# Tuning a minibinder against thaumatin-like protein 1b

The binder covers a surface of thaumatin-like protein 1b made of a hydrophobic helix face, neighboring strands and several loops, with positively charged side chains scattered around it. Nothing here was measured in a lab: all structures and outcomes are computational predictions.

Target sequence: MDPHLLLFLLLSTSSLSGIESAATFKLTNLCRQTIWPGLLSGANTAQLPTTGFALRPGKSRAISIPSGWSGRIWGRTLCGTADGKFSCLTADCGSGKVECGGSGAKPPATLVEFTLNGADGLDFYDVSLVDGYNLPMLVFPQKVTRGGCGATGCLIDLNGACPKELKVVARDKGRVGGVACRSACEAFGDPRFCCADAYSTPETCSPSVYSLFFKYACPRSYSYAYDDKTSTYTCANTDYTIVFCPRPYTSQEVLGRRKDGASLPLVNKTSMYWPSRHPNGAFSSVR

Starting binder, 94 residues: MSRSEREEYREQLREALEWLEGVYSGILGGPLAESDEEFEEQLEELFEDMIPMEEEYAEMFEDVGDTIPQYREVVREFLEEFRNSLLELKKILE

Computed backbone of the complex, before any changes:
Amino acid sequence: MDPHLLLFLLLSTSSLSGIESAATFKLTNLCRQTIWPGLLSGANTAQLPTTGFALRPGKSRAISIPSGWSGRIWGRTLCGTADGKFSCLTADCGSGKVECGGSGAKPPATLVEFTLNGADGLDFYDVSLVDGYNLPMLVFPQKVTRGGCGATGCLIDLNGACPKELKVVARDKGRVGGVACRSACEAFGDPRFCCADAYSTPETCSPSVYSLFFKYACPRSYSYAYDDKTSTYTCANTDYTIVFCPRPYTSQEVLGRRKDGASLPLVNKTSMYWPSRHPNGAFSSVR
Amino acid sequence: MSRSEREEYREQLREALEWLEGVYSGILGGPLAESDEEFEEQLEELFEDMIPMEEEYAEMFEDVGDTIPQYREVVREFLEEFRNSLLELKKILE
Repeated sequence: MDPHLLLFLLLSTSSLSGIESAATFKLTNLCRQTIWPGLLSGANTAQLPTTGFALRPGKSRAISIPSGWSGRIWGRTLCGTADGKFSCLTADCGSGKVECGGSGAKPPATLVEFTLNGADGLDFYDVSLVDGYNLPMLVFPQKVTRGGCGATGCLIDLNGACPKELKVVARDKGRVGGVACRSACEAFGDPRFCCADAYSTPETCSPSVYSLFFKYACPRSYSYAYDDKTSTYTCANTDYTIVFCPRPYTSQEVLGRRKDGASLPLVNKTSMYWPSRHPNGAFSSVR
Repeated sequence: MSRSEREEYREQLREALEWLEGVYSGILGGPLAESDEEFEEQLEELFEDMIPMEEEYAEMFEDVGDTIPQYREVVREFLEEFRNSLLELKKILE
């Protein structure tokens, strides 16, 4: 076999693989804080060139996603390094590094889920609160190409209004604040909330008051396992934008920053001061 | 379902409504708008408050410029759905 021909064939296949990209995902951070996106490929799809990175406020990053890819995307919050290990208070992937390396989000976490080029050549996507919520996320196609193709997600910051029994709090320098909202499944471990055991079919698992809290707040998102009719979206032949913190800021948040003159409110400083005393983004024992 | 179980379910729905009205007020700066005019005023005030943030981001971060108009239109659509859902839930519980 001619070595030059073999090298040419190897280079040609690499170029063709790059051309076969199904979509571009543009991840945009509209939060006031740095977030750390995490990316997990499905069990039978290749890992992406990145599995996690820092994304500063107002920044975007475009990622080429191969044809047939399926997986999950989420945002990690309140992250830092302690004793040489990187970790996050919410949605940590447990890798000890900024890259998640094939590890998924620790609930509670708002999840974006994709299957590109699935049934009938369609892309399927959703935002899921089945594993709880940590920050608002929006997914929209760059171009609307068919019915069922549209924006979805959870616009609303739920952490302040999260039911007490679902609320995850974190302590930072003597302050206690809500940082995530558990699913009832995670909070209580009851098969009725998990759609498990005797409740493992659409006919036996019904919405609860807890899943309705999520559903009414975020009508286009999954609130429980069998929420398919109102929660799954389909497009084709388009790219996607994924926005972290799409929620509109209240007048108090905006004006407060402006009223403080040269320095902004404690919100930004609070995010920078949380990491070293909380050993892995652990849940507090709030009851 | 027994009468006691139906009363418990309705009470759970009232608790959910209270949580969700808190979310609404936190975003829109006032109580659940019962008229379209009141709601449009809340939206207009919200979007006016967003202008300084959008200008700040445009000055600081060139990467977000084409994303902001798209999400603003979606925000209106989602908040309208959210309001309508809460009005429906409130009516059911009355």

The binder has three helices. The first lies along target V209, F213 and A217. The second reaches from target P248 and Y249 to the region around target G58. The third sets binder F78 and F82 against a patch that includes target L138, L155 and I156, while binder E77 and E81 pair with target R220. Each mutant is made from the current lead and compared with it, beginning with this starting design.

1. Y57→F, in the binder's second helix, leaves predicted binding unchanged. The tyrosine only grazes target L30, R32 and Y249, while the phenylalanine rests against target G58. As the binder resettles, its D63 gains a salt bridge to target K26 and its F61 leaves target P57 and G58. The hydroxyl seems dispensable here, and the starting design remains the current lead.

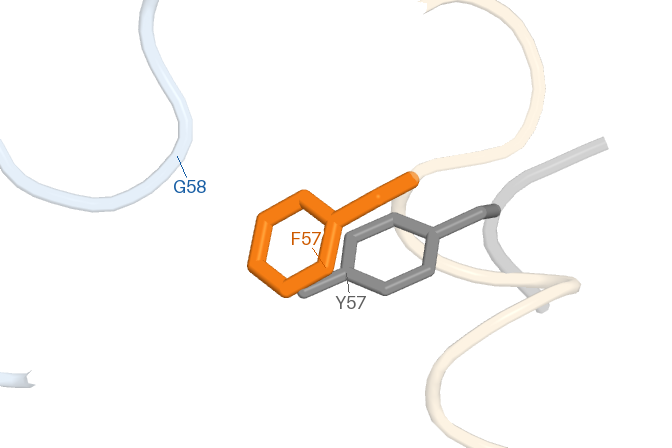
Binder Y57→F near target G58, with the old binder overlaid on the new pose, the old side chain gray, the new one orange and the target blue. Only one of the repeated predictions is pictured each time, with dashes for its possible hydrogen bonds; a bond that most other predictions lack is treated as absent in the text.

2. With Q70→M in the third helix, the mutant ranks about the same and is not kept. Both glutamine and methionine lie against target F140, although the binder's placement changes. Methionine often suits an aromatic neighbor, but making this existing contact more hydrophobic brings no evident benefit.

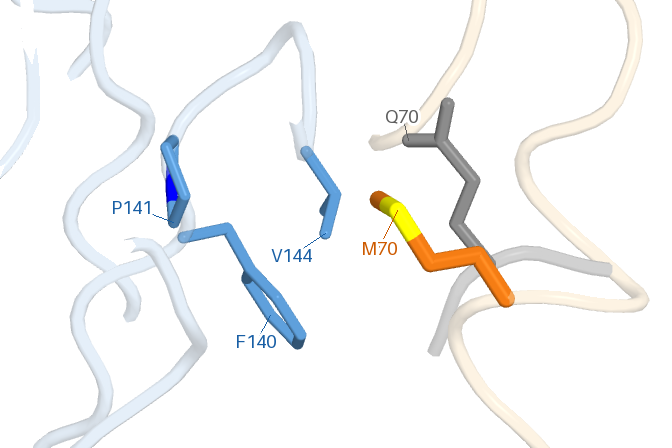
Binder Q70→M beside target F140, P141 and V144, with the old binder overlaid on the new pose.

3. S85→D, farther along the third helix, is predicted to weaken binding greatly and is dropped. Serine and aspartate both touch target Y216, but the binder moves and its second helix rearranges its contacts around target L30 and G58. A likely cause is that a carboxylate pressed against an aromatic ring gives up water without gaining a good partner, a cost the small, neutral serine largely avoids.

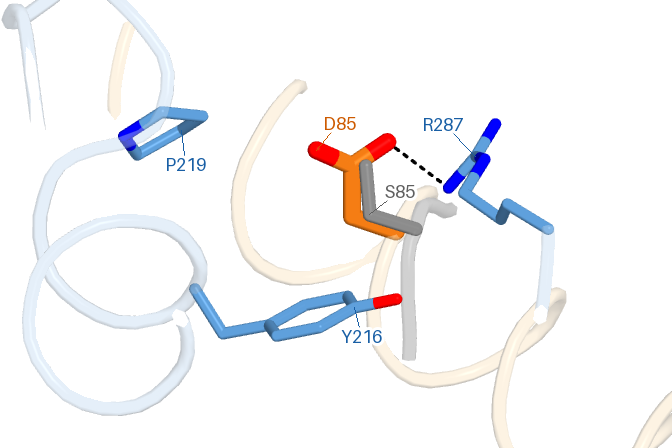
Binder S85→D with target Y216, P219 and R287.

4. Predicted affinity decreases sharply with E81→Y, also in the third helix. Glutamate lies against target R220 and forms a salt bridge with it. Tyrosine still touches the arginine but cannot offer an opposite charge, and the binder changes position. The charge pair appears to matter more than simple contact, so the current lead keeps E81.

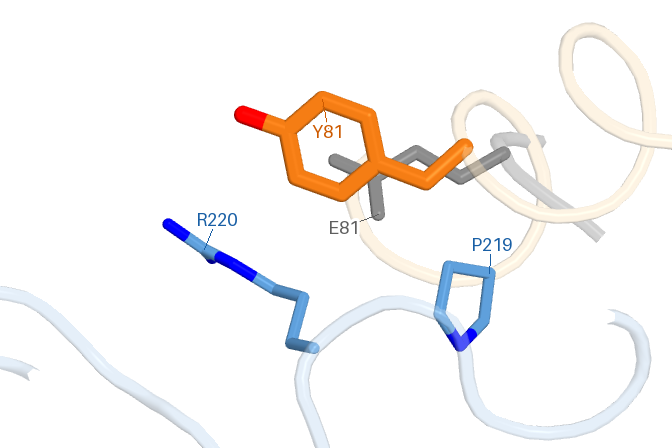
Binder E81→Y with target P219 and R220.

5. D63→H, at the end of the second helix, makes little difference to the ranking. Aspartate sits against target S60, whereas histidine only skims target S60 and K26. The rest of the interface holds still, suggesting that this contact contributes little. The aspartate stays.

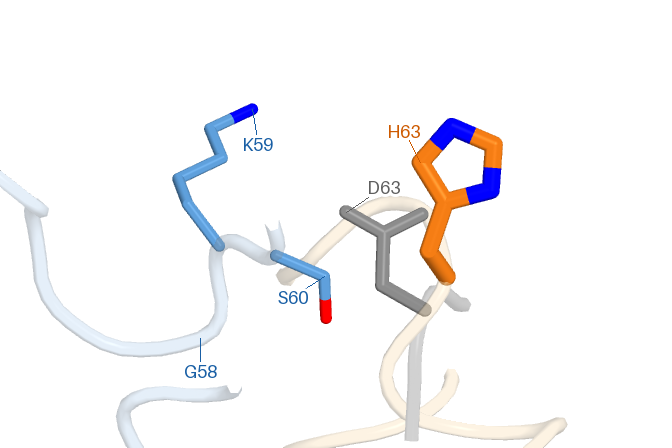
Binder D63→H near target G58, K59 and S60.

6. The mutant carrying W19→A in the first helix ranks far better and becomes the current lead. Tryptophan leans on target F213, while alanine meets target A161 as the binder reseats itself. Binder L13 now reaches target L212, and binder D63 gains a backbone hydrogen bond with target K26. The bulky, rigid indole probably obstructed a closer fit, which shows how a plausible aromatic contact can be a liability.

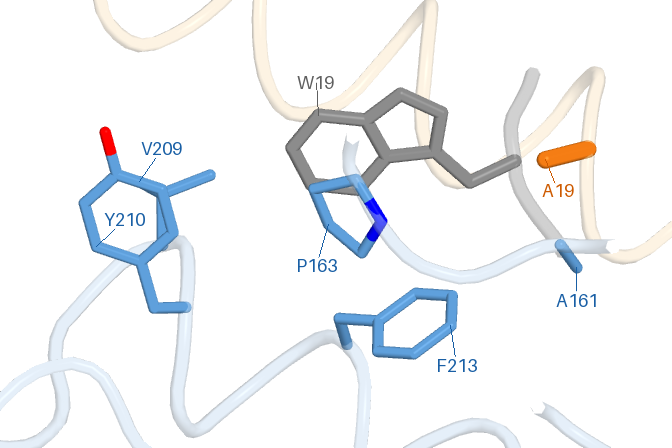
Binder W19→A among target A161, P163, V209, Y210 and F213.

7. Predicted binding is unchanged by M50→D in the second helix. In the current lead, methionine makes only glancing contact with target R247, and aspartate comes just as lightly against target R258. Binder D63 loses its contacts with target K26 and S60 at no evident cost. A nearby arginine does not guarantee a useful salt bridge, and the mutation is set aside.

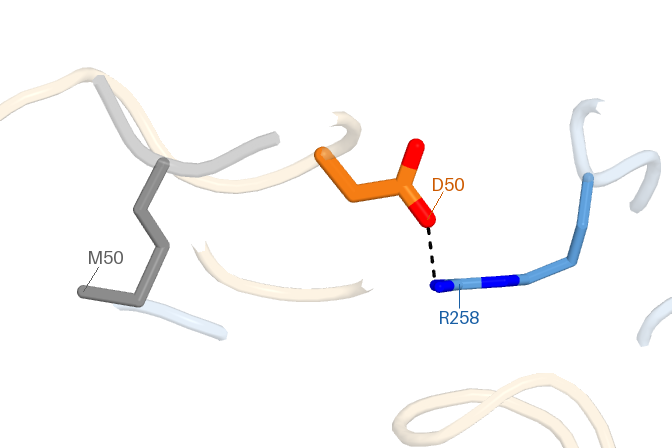
Binder M50→D near target R258, with the old binder overlaid on the new pose.

8. Y57→F, now made alongside A19, ranks level with the current lead. Phenylalanine turns the tyrosine's faint contacts with target L30, R32 and R247 into firmer contact with L30. Meanwhile binder M53 leaves target R247, and binder T67 leaves target F140. The gain and losses may offset each other, and tyrosine is retained.

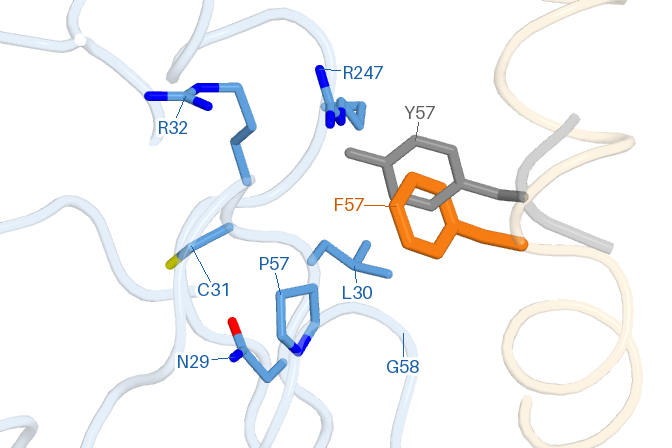
Binder Y57→F surrounded by target L30, C31, R32, P57, G58 and R247.

9. L20→Y, in the first helix, reduces predicted binding. Leucine fits against target F213, Y216 and A217. Tyrosine gives up Y216, reaches target L158 and A161, and donates a hydrogen bond to the backbone of target F213. However, the binder moves, and its L13, M53 and D63 lose contacts with target L212, R247 and S60, respectively. The larger ring seems to gain local contacts at the expense of the overall fit, so leucine stays.

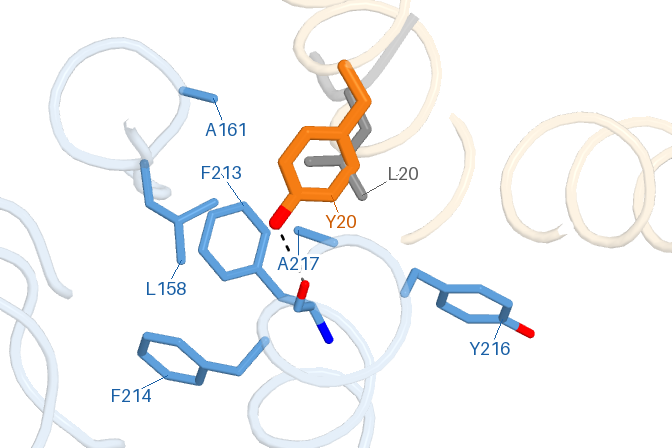
Binder L20→Y among target L158, A161, F213, Y216 and A217.

10. After F82→D in the third helix, the design ranks far worse and is discarded. Phenylalanine nestles against target I156 and A217, while aspartate touches target P219 instead. Binder S85 also loses its hydrogen bond to the backbone of target Y216, and binder L46 and M53 part from target P248 and R247. A short, charged side chain presumably leaves this hydrophobic patch unfilled and unsettles the wider interface.

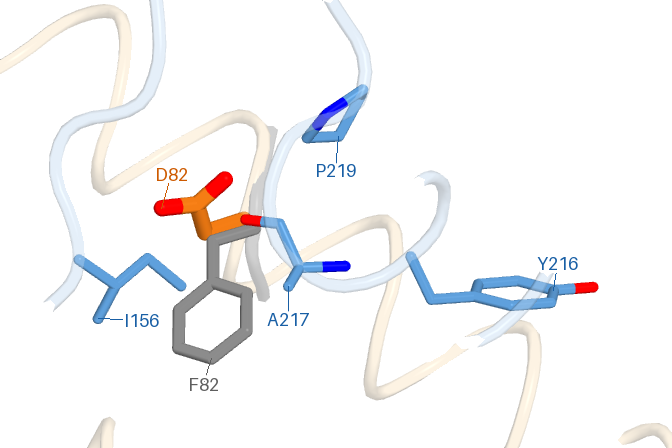
Binder F82→D with target I156, Y216, A217 and P219.

11. L79→I, in the third helix, has no clear effect on predicted affinity. Leucine just brushes target L155, and isoleucine has no consistent partner. In the adjusted pose, binder M50 reaches target P248 while binder M53 and D63 lose contacts. Side-chain branching probably matters little at a position so lightly engaged, and the current lead stands.

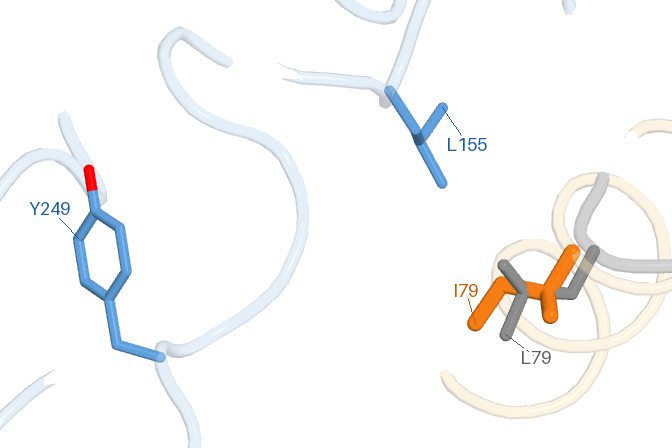
Binder L79→I near target L155 and Y249.

12. The ranking holds steady with F61→L in the second helix. Phenylalanine rests on target G58, whereas the smaller leucine scarcely reaches target L30. Binder M53 and V64 also slip away from target R247 and L30. These contacts appear expendable, but the mutation offers no advantage and is not carried forward.

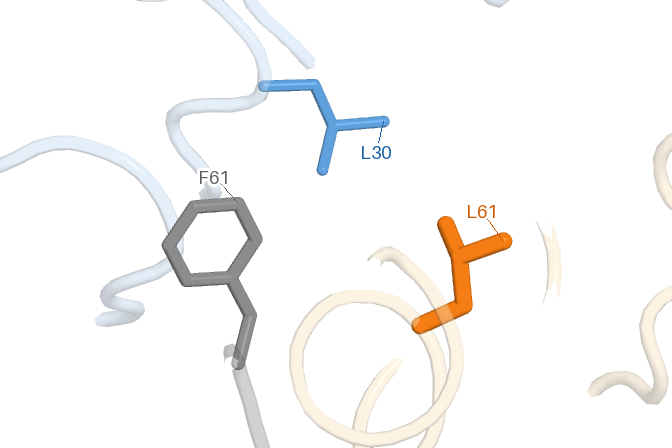
Binder F61→L beside target L30, with the old binder overlaid on the new pose.

13. M60→A, in the second helix, is predicted to strengthen binding and joins A19 in the current lead. Methionine has no lasting contact with the target, but alanine tucks against target G58. The binder resettles, with its Y57 hydrogen bonding to the backbone of target C31, its I27 meeting target R247, and its M53 moving from R247 to target Y249. Binder V64 and T67 lose target L30 and F140. The short side chain may let the helix approach the glycine-containing loop more closely.

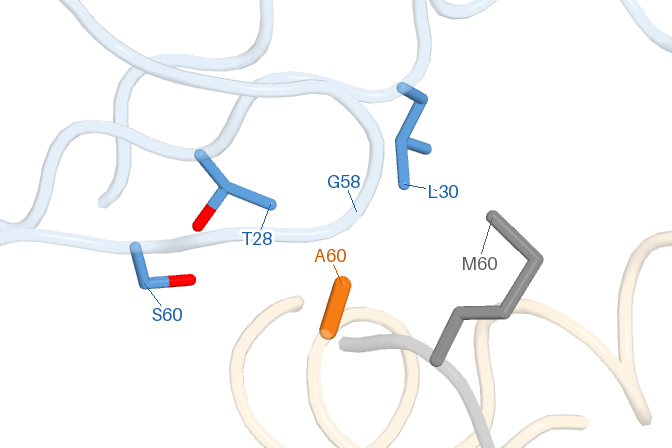
Binder M60→A with target T28, L30, G58 and S60, with the old binder overlaid on the new pose.

14. L79→W leaves predicted affinity about where it was. Leucine now sits against target L155, and tryptophan contacts neighboring I156 instead. Binder A16 and V74 gain target F213 and L138, and binder Y71 hydrogen bonds to the backbone of target R247, while binder I27 loses that arginine. The contacts do not explain why these additions bring no benefit. Leucine is kept.

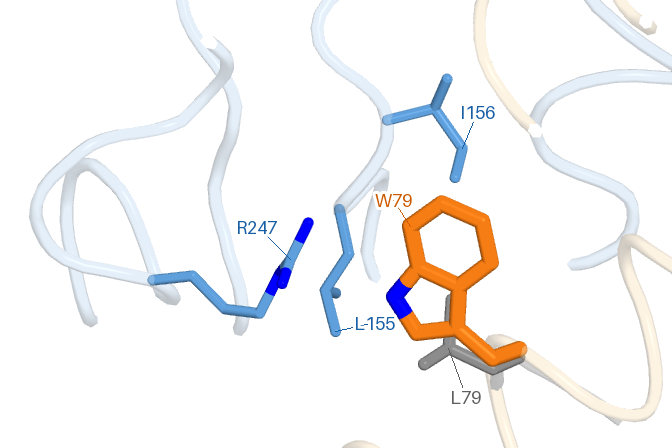
Binder L79→W with target L155, I156 and R247.

15. A19→L ranks on a par with the current lead, which keeps its alanine. Leucine preserves the contact with target A161 and adds target P163 and F213, while binder E56 gains a salt bridge to target R32. There is apparently room for a medium aliphatic side chain, so tryptophan's drawback is probably its particular bulk and shape.

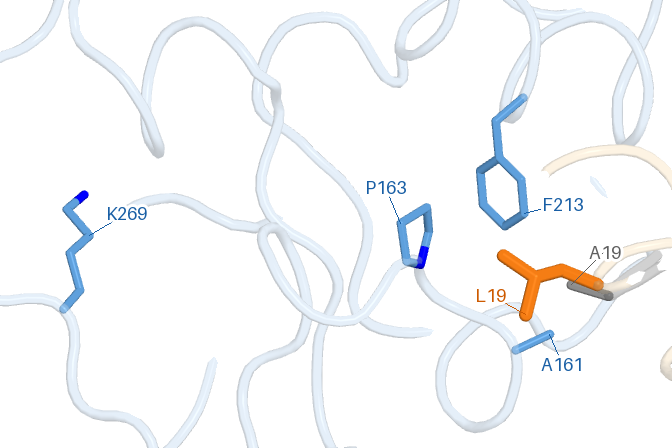
Binder A19→L among target A161, P163, F213 and K269.

The best design overall carries W19→A and M60→A. It ranks far better than the start, and its interface is predicted with confidence.

Final sequence: MSRSEREEYREQLREALEALEGVYSGILGGPLAESDEEFEEQLEELFEDMIPMEEEYAEAFEDVGDTIPQYREVVREFLEEFRNSLLELKKILE

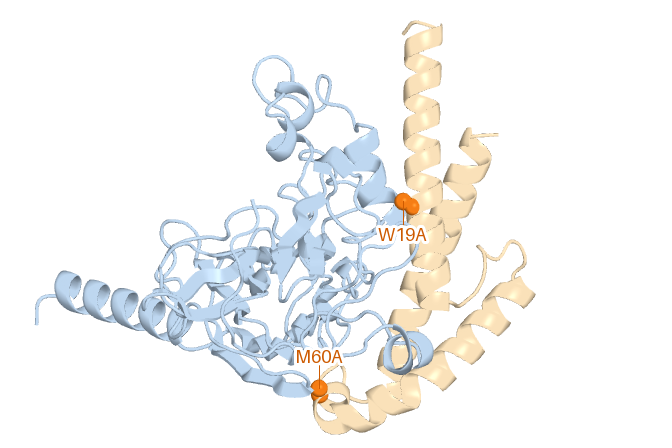
The final complex, with the target pale blue, the binder pale orange and the side chains changed by W19→A and M60→A as orange spheres.

Against this target, the predictions favor a closely fitted hydrophobic center with a charge pair beside it. They prefer binder L20 to tyrosine against target F213, Y216 and A217, and the hydrophobic F82 to aspartate against target I156 and A217. They also favor an acidic binder residue 81 facing target R220, and a small, neutral residue 85, where serine hydrogen bonds to the backbone of target Y216. Binder F78 makes broad contact and E77 also pairs with target R220, though no mutant tests either.

Elsewhere on the binder, the predictions favor modest size: alanine or leucine at position 19, and alanine at position 60, opposite target G58. Binder positions 50, 57, 61, 63, 70 and 79 tolerate the substitutions tried without gaining from them. The changes to avoid are tryptophan at 19, tyrosine at 20, aspartate at 82 or 85, and loss of the salt bridge at 81. Added contacts alone do not reliably improve predicted binding, which seems to depend more on how well the whole binder settles onto the surface.